# Substitutions in a minibinder against a mycobacterial DUF732 protein

The target is a DUF732 domain-containing protein from Mycobacterium.

Target sequence: MTAAVLAALILAPVARADQNDVAYLQELNALGLTPATLNLTSPAAEIGLAQRICLDLGPAGGGASPNELVTNMNRSFPNLDRNHLQLLVSEAVDHYCPNVLPRPLPWADPCYGGPASVDQQGEYQCRSSQ

Starting binder, 85 residues: SEKEKEEKLVELLKKYKPMMSEEEIRKIAKALAENPKLVEELKKIAEKMFAEMKGMTLEQQAAKAGGLTKEHIKKLLKEMEEILK

Nothing here has been assayed; all structures and effects on binding are model predictions.

## A62->G

Binder A62, in helix 4, rests against target R52. The predicted classification of A62->G is affinity-enhancing. The glycine only grazes target G48 and R52, so removing the methyl may let the two helices settle closer together. This mutant becomes the template, the design on which further substitutions are made.

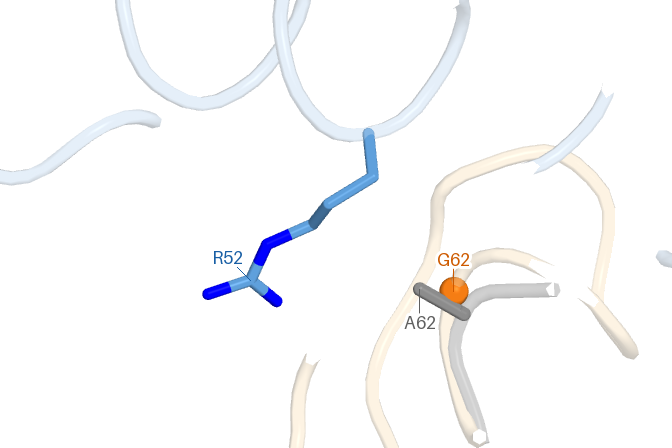
A62->G beside target R52, with the old side chain in gray, the new one in orange and target residues in blue. Here and below, any dashes link polar atoms that lie close in one sampled model; a bond that most other predictions lack is treated as absent in the text.

## M49->L

Binder M49, in helix 3, lies against target L11. I would flag M49->L as probably indistinguishable from the template in predicted affinity. Leucine reaches L11 only lightly, which suggests that the methionine's fuller contact contributes little. The template keeps M49.

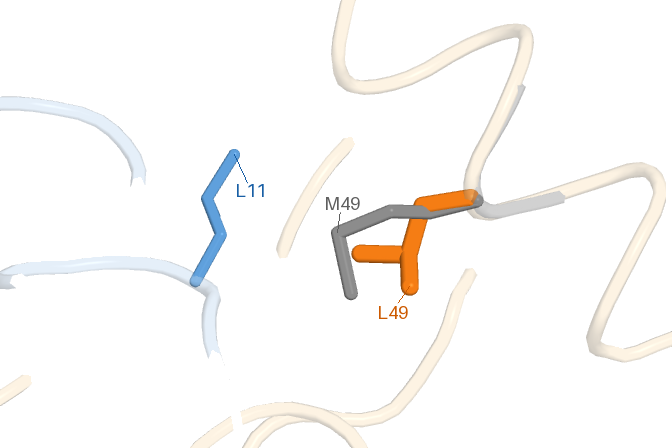
M49->L near target L11, with the old binder superposed on the new pose.

## L58->R and A63->V

In binder helix 4, L58 brushes target R52 and A63 sits against target A45. If the binder undergoes L58->R and A63->V, its complex is predicted to form far less readily. The mutant has no reliable modelled pose. Arginine could be repelled by R52, or the branched valine could crowd A45, but the effects cannot be separated. Neither is kept.

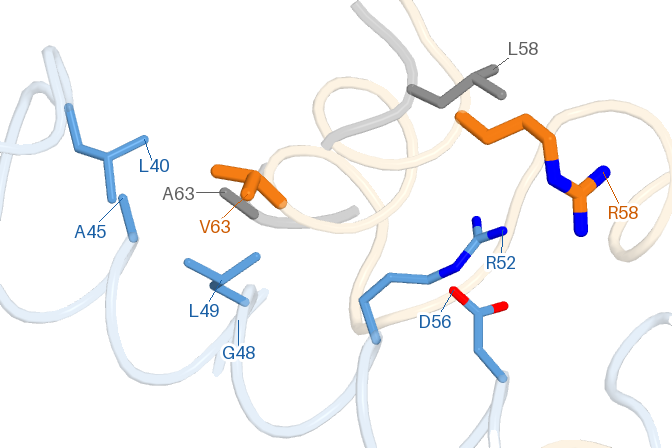
A63->V and L58->R among target L40, A45, G48, L49, R52 and D56.

## M49->E

Binder M49 still lies against target L11. The M49->E mutant is predicted to be affinity-enhancing. Glutamate itself hardly meets L11, and the gains appear elsewhere: binder E24 forms a salt bridge with target R16, while binder M20 and L68 meet target L9 and I10, respectively. A small shift in seating is plausible, though the contacts do not explain why glutamate would cause it. E49 enters the template.

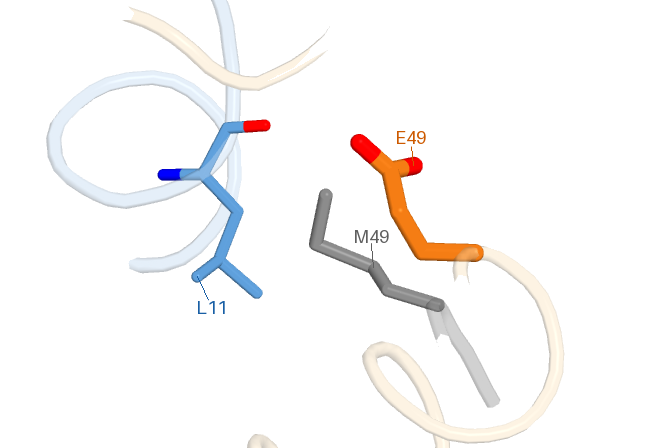
M49->E next to target L11.

## M20->Q and T57->S

Both are binder loop residues: M20 leans on target L9, and T57 touches and hydrogen-bonds to target S76. With M20->Q and T57->S, the model points to tighter binding than the template's. Glutamine hydrogen-bonds to the L9 backbone, serine preserves the S76 contacts, and binder M19 gains a backbone hydrogen bond to target R16. The added polar contacts may steady the loop around position 20, but neither substitution is tested alone. Both carry forward.

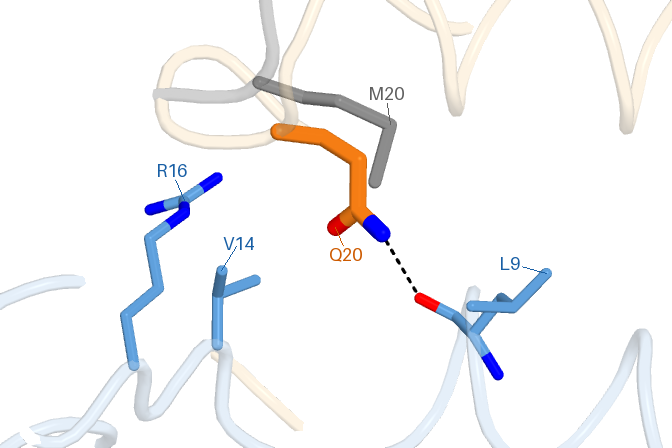
M20->Q with target L9, V14 and R16.

## E49->P

Binder E49 makes only a glancing contact with target L11. With E49->P, the complex is expected to form less readily. Proline has no persistent target contact. Binder P18 picks up target C54, but binder S57 loses target S76 and binder M19 loses its bond to target R16. Methionine, leucine and glutamate all suit a helix, whereas proline probably distorts helix 3 and displaces other parts of the interface. E49 stays.

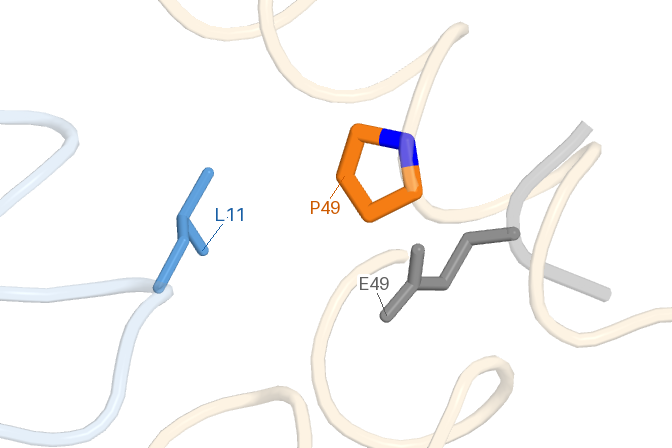
E49->P near target L11.

## L38->F and L68->W

Binder L38, in helix 3, nestles against target A3 and L6, while binder loop residue L68 skims target I10, L11 and L55. The computed verdict on L38->F with L68->W is strongly affinity-reducing. The model cannot place this mutant with confidence. These hydrophobic sites may lack room for aromatic rings, although either substitution could be responsible. Both leucines remain.

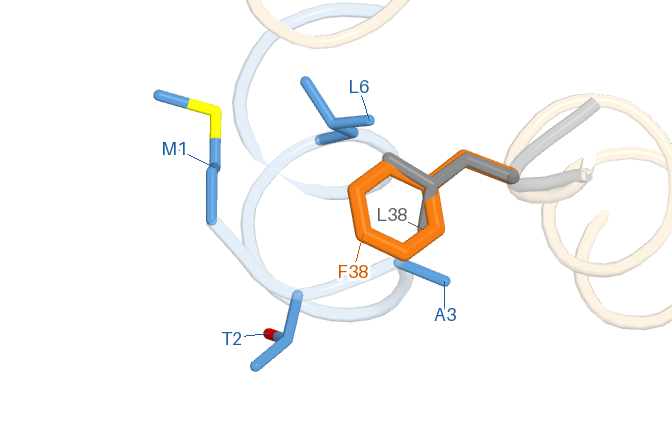
L38->F near target M1, T2, A3 and L6, with the mutant superposed on the earlier design's pose.

## H72->N

Binder H72, in helix 5, hydrogen-bonds to target R52. H72->N earns a flag as probably tighter than the template in the model. Asparagine retains that bond, so no new contact accounts for the gain. Its compact, neutral amide may simply accept a hydrogen bond from arginine in a better geometry. N72 joins the template.

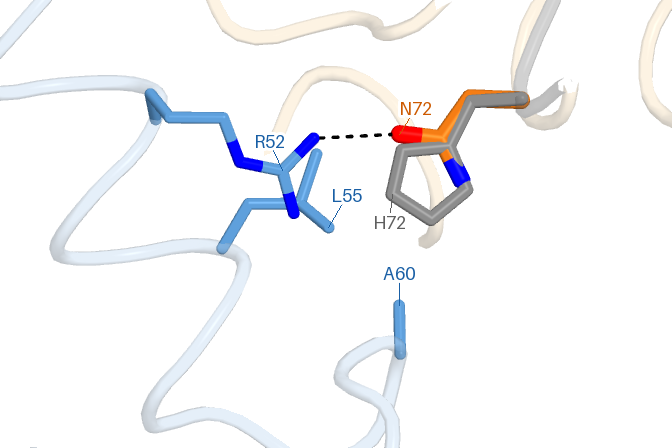
H72->N with target R52, L55 and A60.

## L68->D

Binder L68 now rests on target I10. If it undergoes L68->D, the complex should, by prediction, form far less readily. No dependable pose emerges. The likely cost is placing a carboxylate against a hydrophobic side chain, where it gives up water without adequate compensation. The template retains L68.

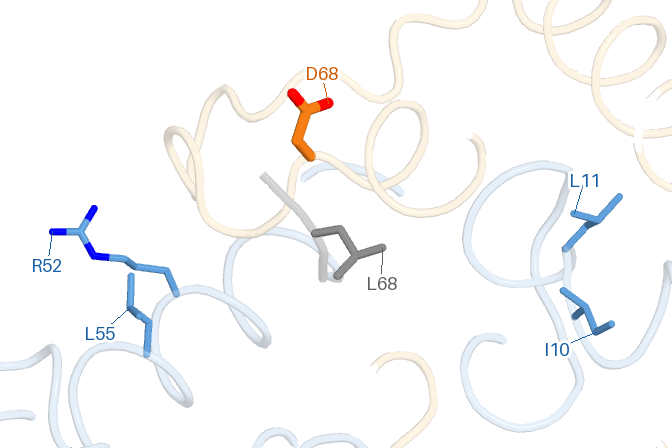
L68->D among target I10, L11, R52 and L55.

## G66->N

Binder G66, in the loop after helix 4, lies lightly against target L11, A12, P13, G48 and Q51. G66->N is classed as strongly affinity-reducing in the prediction. Its docking is too uncertain to read contacts from. With target residues on several sides, there is probably no space for a side chain, and the loop may also need glycine's backbone freedom. G66 stays.

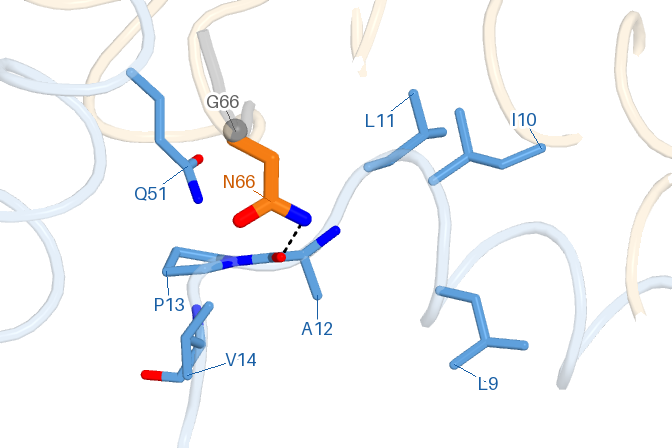
G66->N amid target L9, I10, L11, A12, P13, V14 and Q51.

## K17->Q

Binder loop residue K17 lies along target I10 and hydrogen-bonds to the backbone of target I10 and A12. The model flags K17->Q as probably far looser than the template. Glutamine bonds to the backbone of target L9 and I10 instead, and binder Q20 loses its own bond to L9. New contacts from binder K15 and L68 to target P59 and L55 do not compensate. Lysine's reach and charge seem suited to the carbonyls where this target helix ends, and it is retained.

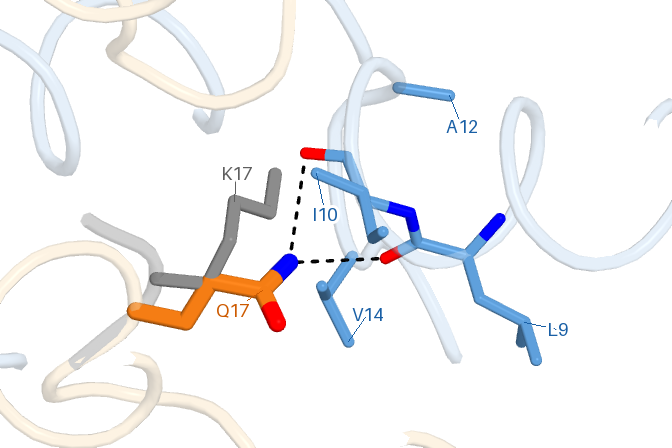
K17->Q with target L9, I10, A12 and V14.

## Y16->M and A63->V

Binder Y16, in helix 1, just reaches target L55, and binder A63 fits against target L40, A45 and L49. With Y16->M and A63->V, the complex is computed to form far less readily. The mutant finds no convincing pose. Both mutants containing V63 fare this way, consistent with a recess sized for a methyl, but each carries a second substitution, so the case is circumstantial. The template is unchanged.

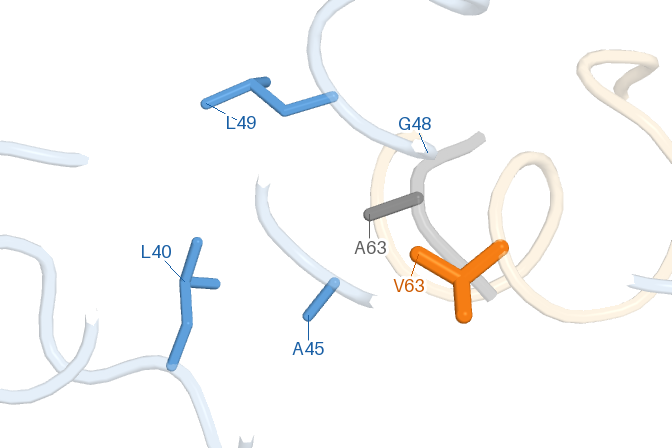
A63->V against target L40, A45, G48 and L49.

## K17->S and L58->H

Binder K17 holds the backbone of target I10 and A12, while binder L58 grazes target R52. For K17->S with L58->H, the predicted classification is affinity-reducing. Serine loses those hydrogen bonds and scarcely reaches I10. Histidine contacts and hydrogen-bonds to target R52 and D56, and binder G66 gains a backbone-to-backbone bond with target L11. Given the glutamine result, losing lysine probably outweighs these gains, though histidine's own effect is unknown. Neither is adopted.

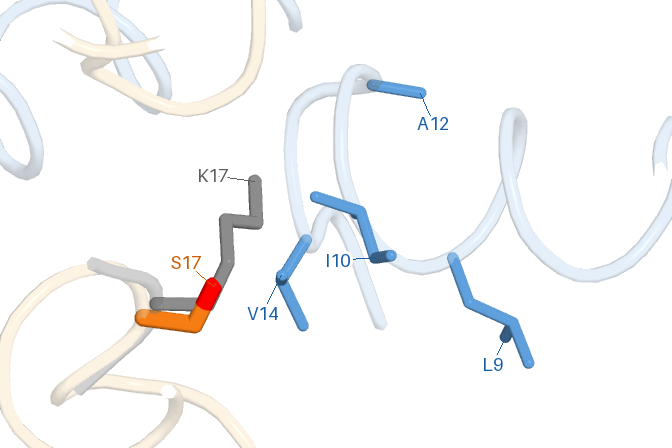
K17->S beside target L9, I10, A12 and V14.

## Q20->F and A65->I

Binder Q20 hydrogen-bonds to the backbone of target L9, and binder loop residue A65 skirts target I10, L11 and A12. Together, Q20->F and A65->I are flagged for much looser predicted binding. Phenylalanine meets target L9 and V14, isoleucine meets L11, and binder K15 gains target P59. However, binder I28 loses target I10 and binder A63 loses target L40. One or both larger side chains may prop the surfaces apart. Q20 and A65 remain.

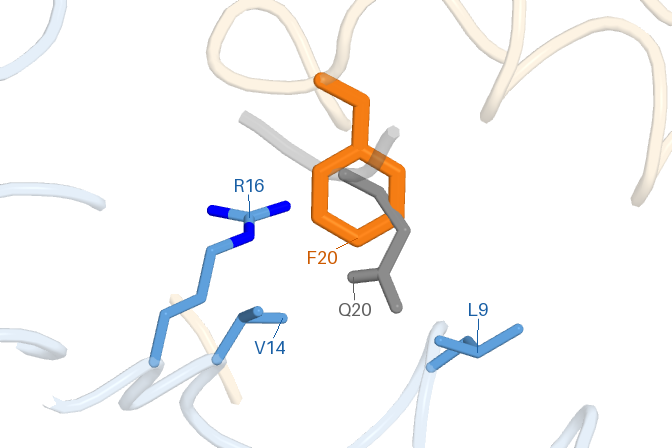
Q20->F with target L9, V14 and R16.

## G66->M

Binder G66 sits between the target's L11–P13 loop and target G48 and Q51. If it becomes methionine, the complex is predicted to form far less readily. Again the placement is unreliable. A flexible hydrophobic side chain fares as poorly as polar asparagine, which points to space or backbone shape as the constraint. The glycine is kept.

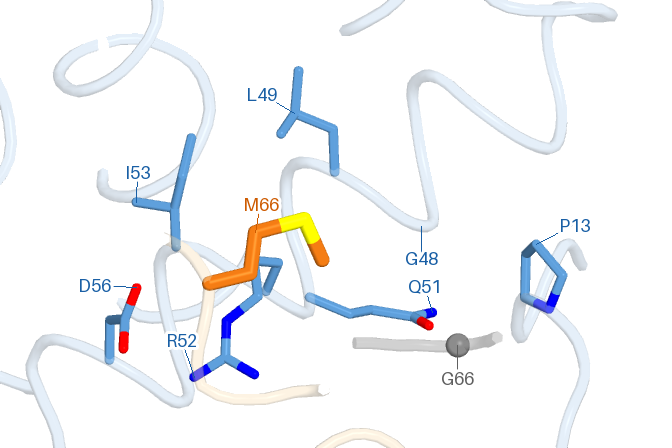
G66->M near target P13, G48, Q51, R52 and D56, with the mutant superposed on the earlier design's pose.

## G67->F

Binder G67, next along the loop, hydrogen-bonds through its backbone to target R52. G67->F is predicted to be strongly affinity-reducing. The model gives no trustworthy arrangement for the complex. A bulky ring probably prevents the close approach that a backbone bond requires, or changes the turn itself. G67 stays in the template.

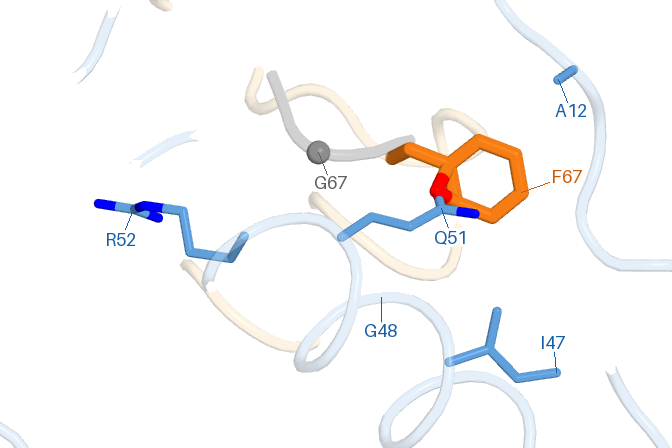
G67->F among target A12, I47, G48, Q51 and R52.

## Q20->V

Binder Q20 still hydrogen-bonds to the target L9 backbone. I would flag the modelled affinity of Q20->V as probably no different from the template's. Valine gives up that bond and only brushes target V14, while binder M19 loses target Y96. The glutamine's hydrogen bond therefore looks dispensable, perhaps because water serves about as well. With nothing gained, Q20 is retained.

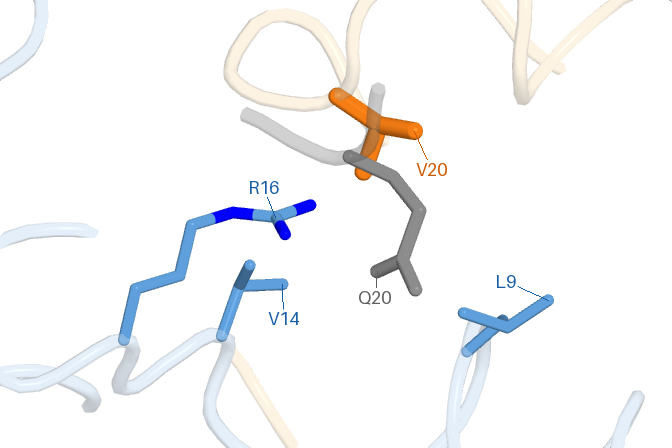
Q20->V near target L9, V14 and R16.

## Q20->L and K27->E

Binder Q20 bonds to the target L9 backbone, and binder K27, in helix 2, has a slight contact with target M1. With Q20->L and K27->E, the complex is expected to form more readily. Leucine settles against target V14, as does binder M19, while glutamate remains marginal at M1. Leucine's longer reach than valine may complete a small hydrophobic cluster, though the charge reversal could also contribute. Both enter the template.

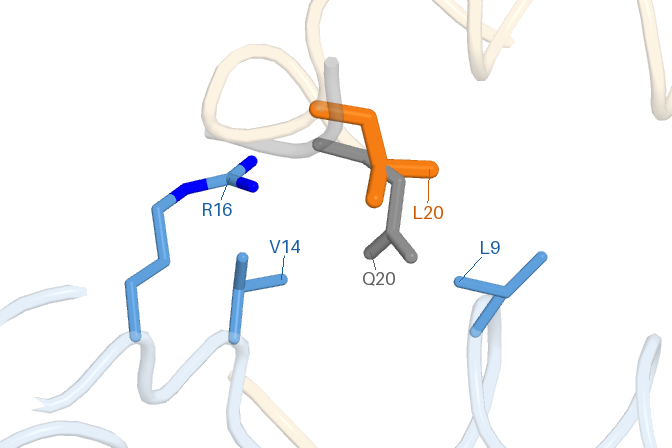
Q20->L with target L9, V14 and R16.

## L20->F and E27->F

Binder L20 rests on target V14, and binder E27 hardly reaches target M1. The prediction classes L20->F with E27->F as affinity-reducing. F20 contacts target L9 and V14, F27 contacts target M1 and L9, and binder P18 gains target C54. Meanwhile binder K17 loses its bond to target A12, and binder M19 loses both V14 and its bond to target R16. The rings may gain contact at the cost of unseating this loop, though their effects are not separable. Neither is kept.

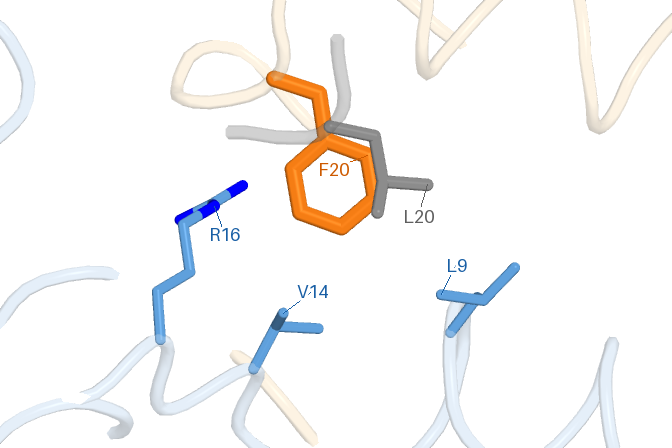
L20->F beside target L9, V14 and R16.

## The final design and what the target wants

The best design carries M20->L, K27->E, M49->E, T57->S, A62->G and H72->N. Its modelled interface is confident, and it is predicted to bind far better than the starting binder.

Final sequence: SEKEKEEKLVELLKKYKPMLSEEEIREIAKALAENPKLVEELKKIAEKEFAEMKGMSLEQQGAKAGGLTKENIKKLLKEMEEILK

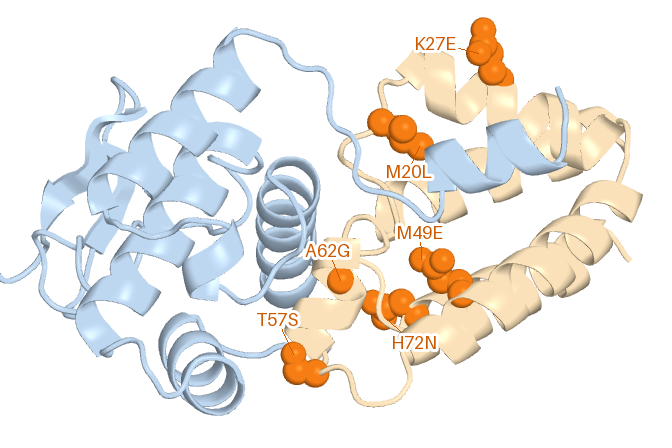
The whole final complex, with the target in pale blue, the binder in pale orange and side chains that differ from the start as orange spheres.

The predictions favor an aliphatic surface against the target's hydrophobic N-terminal stretch. Binder I28, L38, L42, I45, L68 and I73 cover target A3, L6, A7 and L9–L11. Most of these are not varied, but aspartate at 68 is strongly disfavored, as are aromatics at 38 and 68 together.

Where that target helix ends, the predictions favor binder K17 for bonding to the I10 and A12 backbone. Binder M19 contacts target V14, Q51, C54 and Y96, and binder E24 pairs with target R16. Position 20 accepts several medium-sized side chains, with leucine in the best design, whereas both mutants carrying phenylalanine there lose predicted affinity.

Near target A45–R52, small binder residues are favored: glycine at 62, 66 and 67, and probably alanine at 63. Target R52 is served by the G67 backbone and a neutral acceptor, N72, while binder E59 hydrogen-bonds to target S76. Binder position 49 does best with glutamate, despite making little contact.

The things to avoid, by these predictions, are side chains at binder 66 or bulk at 67, proline at 49, a shorter neutral residue at 17, and added hydrophobic bulk that displaces existing contacts.